# Designing a minibinder for a four helix bundle protein

The target is a four helix bundle protein from Bacteroidota.

Target sequence: MRIYHFEEIEAWKKSQIVAIEIYKVLQLNVDYGFKNQIQRAAISISNNIAEGFERGSDADFRRFLFIALGSSSEVKSMLYIACQLNYITHEQANQLQKDLVEISLLIKGFIRILDKSGHRLN

Starting binder sequence: SMDYEEAERYVRRKVREGFRLVPSNVKLAFFLVNHFLNYSHANGYTDGEDEEILLMGAFIVEELIKEM

The predicted pose of the binder on its target:
Amino acid sequence: MRIYHFEEIEAWKKSQIVAIEIYKVLQLNVDYGFKNQIQRAAISISNNIAEGFERGSDADFRRFLFIALGSSSEVKSMLYIACQLNYITHEQANQLQKDLVEISLLIKGFIRILDKSGHRLN
Amino acid sequence: SMDYEEAERYVRRKVREGFRLVPSNVKLAFFLVNHFLNYSHANGYTDGEDEEILLMGAFIVEELIKEM
Repeated sequence: MRIYHFEEIEAWKKSQIVAIEIYKVLQLNVDYGFKNQIQRAAISISNNIAEGFERGSDADFRRFLFIALGSSSEVKSMLYIACQLNYITHEQANQLQKDLVEISLLIKGFIRILDKSGHRLN
Repeated sequence: SMDYEEAERYVRRKVREGFRLVPSNVKLAFFLVNHFLNYSHANGYTDGEDEEILLMGAFIVEELIKEM
């Protein structure tokens, strides 16, 4: 299978699912400031992967992938708060954080391979 | 537990295939990560073993570039 579209990228797919799940688990929550922050960060993961993919240079793409990593860490950090405030259950928090660890692992693996590939092209 | 000899043969084959077929570094990285994850899934490997396969891929990419 060849990758021609960002929709085929596993990290993008997984981050879309995580963002949707965060919207669902907080749907009835009334802490609109908290929701706005975590939802924006969650959407930012997949958006930066997609935007980086469409960029024309390795350096730009690498930059967007690091932004996606930062957003993944931000969401993971906020899930600890959500759990402690009883906005979500421990089970929900643990599952989402496990998914974010996997997403971050994929992005890091991508960056490593991109970095090692650096000079094979003219 | 992962069969490291088979995994290395697979990873090396895919890196060489990617070098031949995919001229963009960005597209190459996507090609390789996608194939490595599919391989890991097909063999029932864990998240830790996924990371090992991805690291192996990065080392083999570097190794093969140095041989060029």

Every structure and effect on binding described here is computed rather than measured.

1. Q: Might the binder replacement E62W be expected to weaken binding? A: Yes, much poorer binding is expected. E62, on the binder's third helix, rests against target K116 and forms a salt bridge with it. With tryptophan there, the binder cannot be placed reliably on the target, so no new contacts are available to explain the drop. The starting sequence remains the working design.

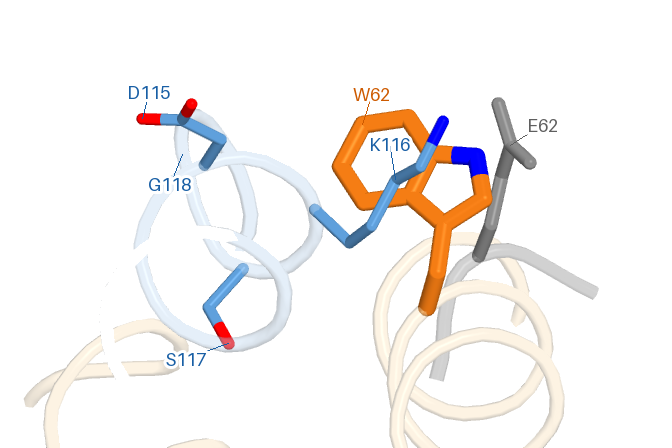
E62W is laid onto the earlier design's pose, with the old side chain gray, the new one orange, and target D115, K116, S117 and G118 blue. Each close-up shows one of several predicted models, with close polar atoms joined by dashes; some don't hold up in repeat predictions, and the text doesn't count them.

2. Q: Could V33A together with E62D boost affinity? A: No, the pair is predicted to reduce it sharply, and no dependable bound structure emerges. Both replacements shorten an interface side chain: V33, on the binder's second helix, touches target F110, while E62 pairs with target K116. Lost reach is a plausible cause, but neither replacement can be blamed alone.

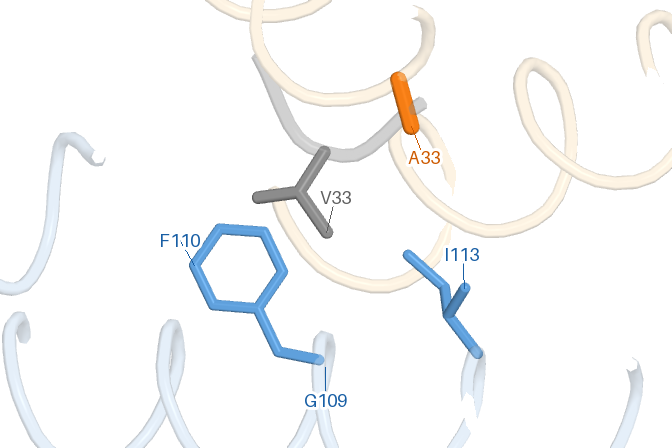
V33A is shown with target G109, F110 and I113.

3. Q: Does the V22Y variant gain or lose affinity compared with the working design? A: It gains predicted affinity. Position 22 lies in the loop between the binder's first two helices, and its backbone hydrogen bonds to target R120 with either side chain. Elsewhere, binder K27 loses touch with target F53, so the contacts do not explain the gain. V22Y enters the working design.

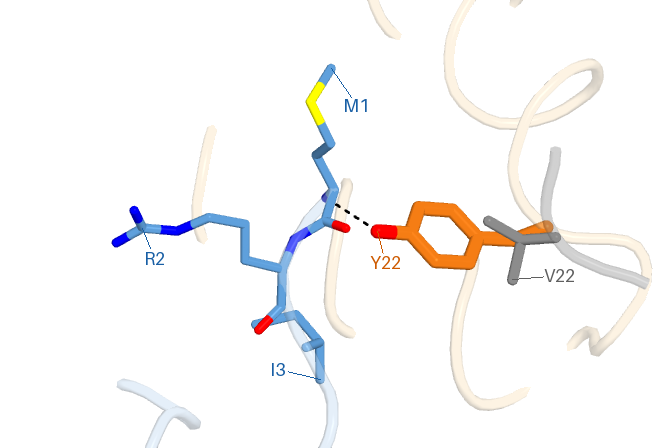
V22Y appears beside target M1, R2 and I3.

4. Q: Is the E62Y variant predicted to be the better binder? A: No, it is predicted to be comparable. Tyrosine gives up the salt bridge to target K116 but still lies against that residue and also reaches target H119. Binder F31 and A58 pick up target Y4 and I113, respectively, while binder S24 loses a backbone hydrogen bond to target R120. New packing may offset the lost bonds, and the salt bridge appears dispensable here. The working design keeps E62.

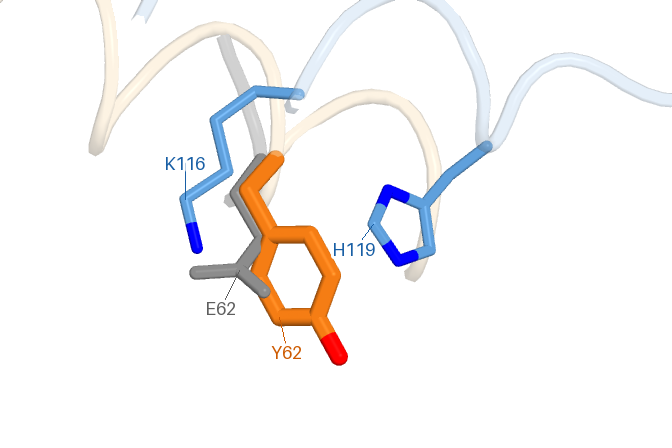
E62Y is drawn with target K116 and H119.

5. Q: Where does the F31L variant stand relative to the working design? A: Far behind in predicted binding. F31, on the binder's second helix, has no consistent target partner, whereas leucine touches target Y4. That added contact does not account for the drop, and the replacement is set aside.

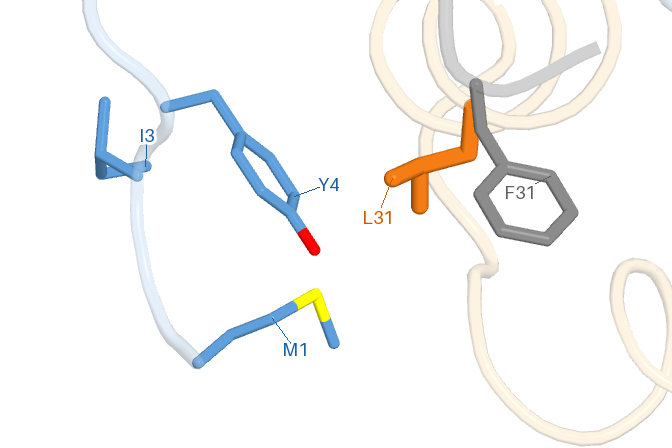
F31L is shown alongside target M1, I3 and Y4.

6. Q: Might the L21K variant bind more poorly? A: No, similar binding is expected. Neither leucine nor lysine keeps a target contact from this spot at the end of the binder's first helix. Binder S24 loses its backbone hydrogen bond to target R120 at no apparent cost. A charge seems tolerated, but L21 stays.

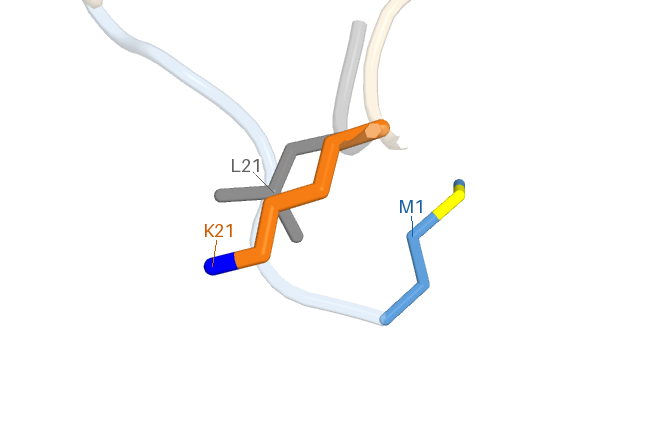
L21K appears with target M1.

7. Q: Could A58L strengthen binding? A: No, modelled binding falls steeply. A58, on the binder's third helix, sits against target R112, and leucine extends to target I113 as well. Binder L55 loses its contact with R112, while binder Y22, V26 and F30 gain contacts elsewhere. The larger side chain may shift how the helices sit on the target, so alanine could suit this space better. A58 is retained.

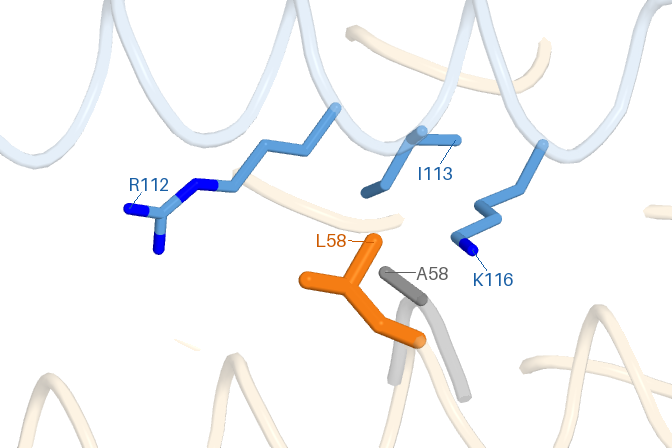
A58L is shown with target R112, I113 and K116.

8. Q: Does the L21G variant gain or lose affinity? A: It loses a great deal of predicted affinity, and its placement on the target becomes uncertain. Binder L21 has no lasting target contact to lose, and lysine is tolerated there, so the cause may lie within the binder. Flexible glycine could loosen the helix end that leads into the binding loop. The working design is unchanged.

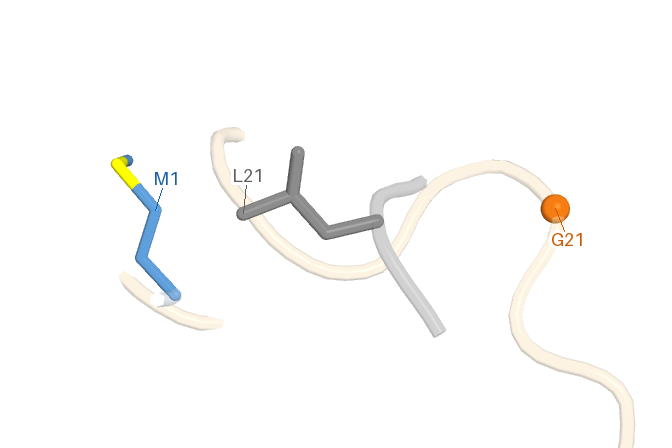
L21G is laid onto the earlier design's pose, with target M1 drawn.

9. Q: Is the F30V variant predicted to be the better binder? A: Yes, by a wide margin. F30, on the binder's second helix, meets a hydrophobic patch of target I9, F53, F61 and F110. Valine keeps all of these and adds target I3. Binder Y22 now leans on I3 and hydrogen bonds to its backbone, and binder V26 reaches target F53. A smaller nonpolar side chain may let the two surfaces settle closer together. F30V joins V22Y in the working design.

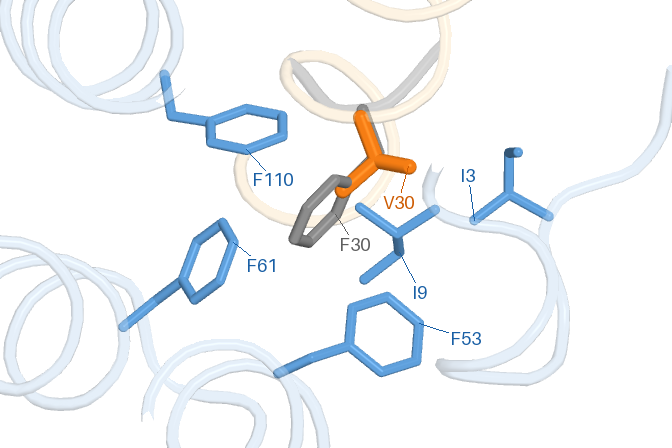
F30V is drawn among target I3, I9, F53, F61 and F110.

10. Q: Where does the L55I variant stand against the working design? A: Level with it in computed binding. Either isomer rests against target R112 from the binder's third helix, presumably using the nonpolar part of the arginine. Binder A58 gains target I113 and binder F59 gains target K116, while binder K27 loses target I3. L55 stays.

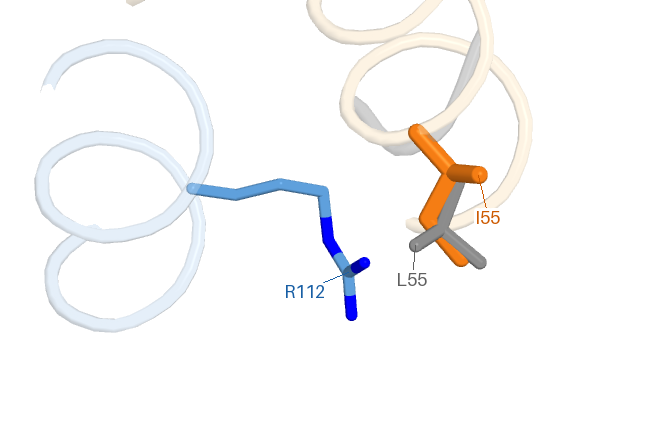
L55I is shown beside target R112.

11. Q: Might a variant with both H35N and F36Y bind more poorly? A: No, its binding is predicted to be similar. Both positions are on the binder's second helix, at the fringe of the interface. H35 grazes target M1, a contact asparagine drops, and either aromatic residue at 36 only brushes target I113. Binder N25 adds contacts with target S117 and L121. Neither replacement is carried forward.

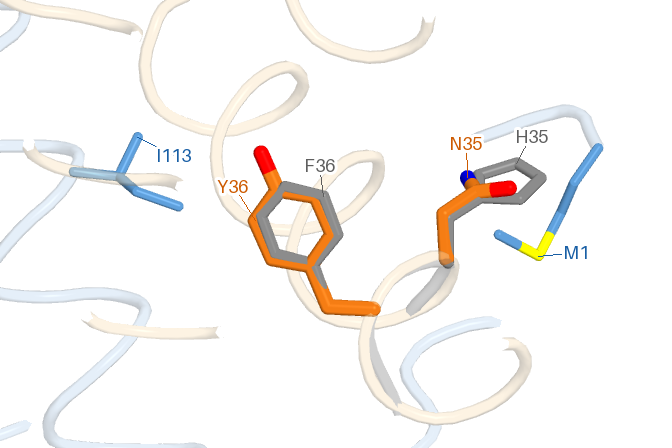
H35N and F36Y appear with target M1 and I113.

12. Q: Could V33Y boost affinity? A: No, a large loss is predicted. Binder V33 nestles against target L106, G109 and F110. Tyrosine keeps these and adds target I113, but binder E51 loses its salt bridge to target R112, and binder K27 and V61 also lose contacts. Glycine has no side chain, so valine can approach the target helix closely at G109, where a bulky ring may wedge the partners apart. V33 is retained.

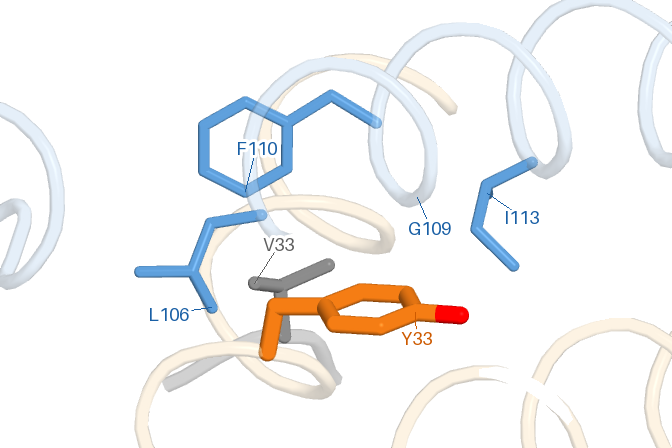
V33Y is shown with target L106, G109, F110 and I113.

13. Q: Does the variant combining F19L and D50L gain or lose affinity? A: It is predicted to gain. On the binder's first helix, leucine at 19 touches target R120 as phenylalanine does. On the third, D50 holds a negative charge near target E102, also negative, while its neutral replacement lightly brushes target E102, L105 and L106. Relief of repulsion is a plausible explanation, though the two replacements' contributions cannot be separated. Both enter the working design.

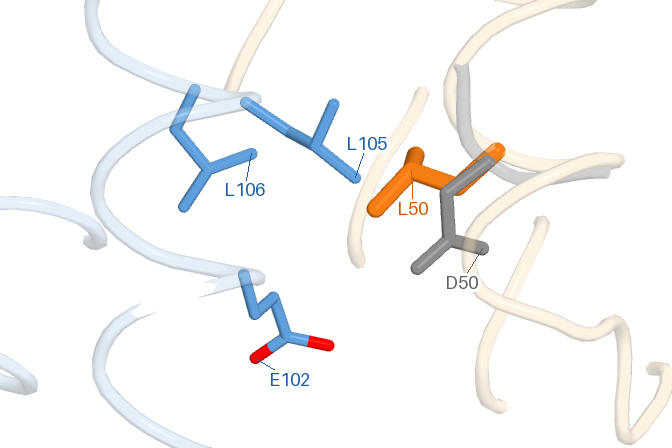
D50L is drawn with target E102, L105 and L106.

14. Q: Is the D47H variant predicted to bind better? A: No, about equally. D47, on the binder's third helix, also sits near the like charge of target E102, and it touches target L105. Histidine hydrogen bonds to E102 and contacts target K98, V101 and L105. The chemistry looks more favorable, so the contacts leave the level result unexplained. D47 stays.

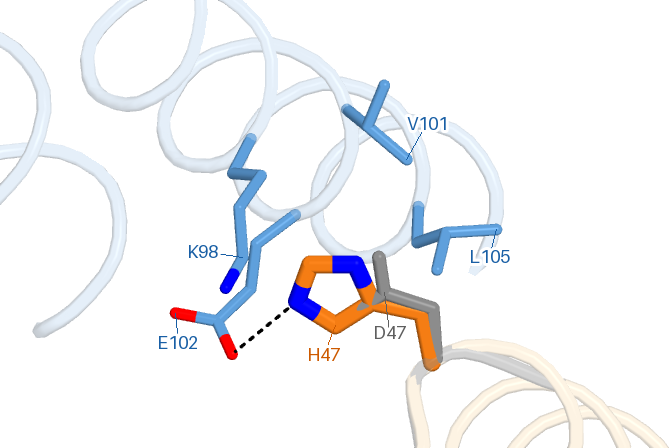
D47H appears with target K98, V101, E102 and L105.

15. Q: Where does the variant with N25S and F59D stand? A: Its predicted binding is level with the working design's. N25, on the binder's second helix, hydrogen bonds to target D58, S117 and R120, and the shorter serine keeps D58 and S117. On the third helix, aspartate at 59 trades packing against target K116 for a salt bridge. Binder L19 also loses touch with target R120. Gains and losses may cancel, and neither replacement is kept.

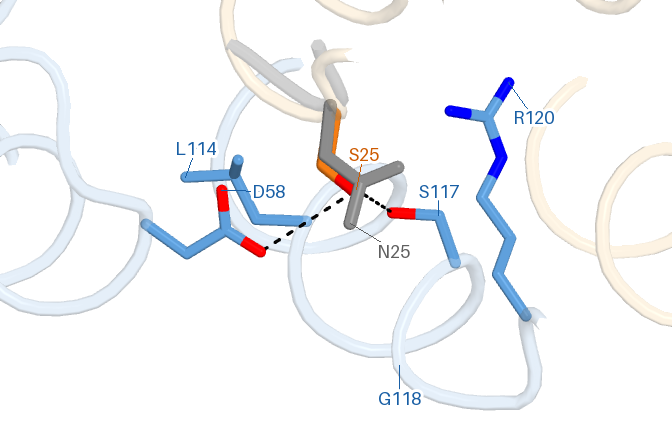
N25S is shown with target D58, L114, S117, G118 and R120.

16. Q: Might the F31D variant bind more poorly? A: No, binding is expected to be similar. Both side chains only skim target M1 and I3, while binder K27 moves from target I3 to F53. An aromatic ring seems unnecessary here, which leaves the drop with F31L, made in an earlier working design, unexplained. F31 remains.

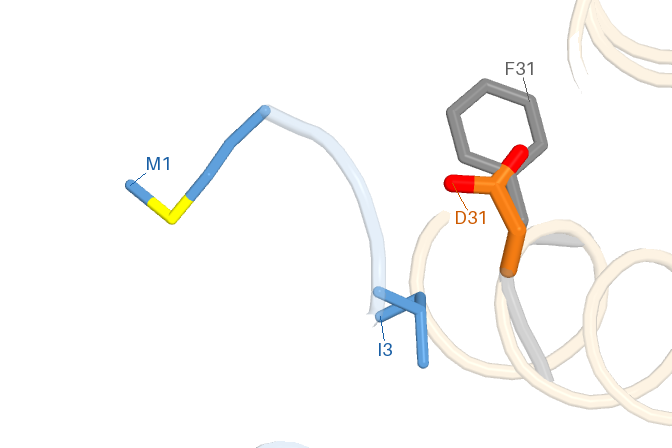
F31D is drawn beside target M1 and I3.

17. Q: Could Y22E strengthen binding? A: No, predicted binding stays level. Glutamate preserves the binder loop's hydrogen bonds to target R120 and the backbone of target I3, but lies against target R2 instead of I3. Binder L21 and K27 add hydrogen bonds to that same target segment. Tyrosine and glutamate may both suit this spot because each offers a polar group with more reach than valine has. Y22 stays.

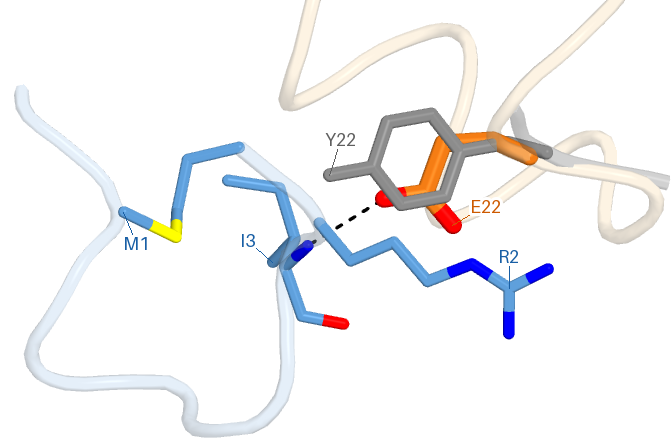
Y22E appears with target M1, R2 and I3.

The best design overall carries F19L, V22Y, F30V and D50L. It is predicted to bind far better than the start, and its interface is modelled with confidence.

Final binder sequence: SMDYEEAERYVRRKVREGLRLYPSNVKLAVFLVNHFLNYSHANGYTDGELEEILLMGAFIVEELIKEM

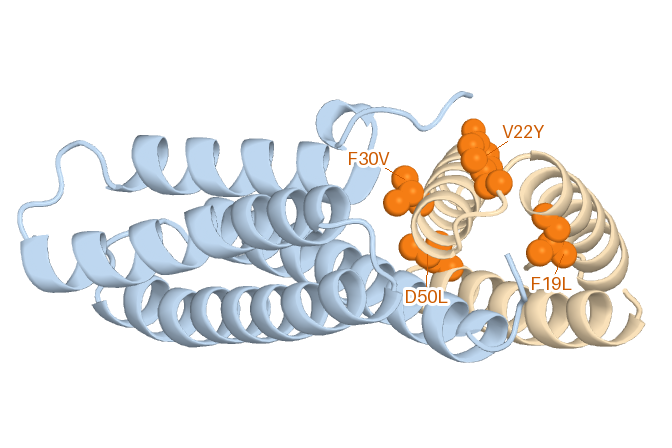
The final complex shows the target in pale blue and the binder in pale orange, with side chains that differ from the start as orange spheres.

For this target, the predictions favor a core of compact nonpolar side chains. Binder V30 fits the patch of target I3, I9, F53, F61 and F110, binder V33 lies over target G109, and binder A58 sits against target R112 and I113. The larger residues examined at these positions, F30, Y33 and L58, all fare much worse despite their contacts.

Around that core, the favored design uses polar groups. Binder position 22 takes tyrosine or glutamate to reach the backbone of target I3, and binder N25 hydrogen bonds to target D58, S117 and R120. Binder E51 and E62 pair with target R112 and K116, respectively, although tyrosine does about as well at 62. Leucines at binder positions 19 and 50 are favored as a pair, keeping contact with target R120 while removing a negative charge near target E102.

Besides bulk in the core, the predictions argue against the binder replacements L21G, F31L and E62W, and against shortening V33 and E62 together. They favor a close fit over simply adding contacts, and they suggest care even with residues that hardly touch the target.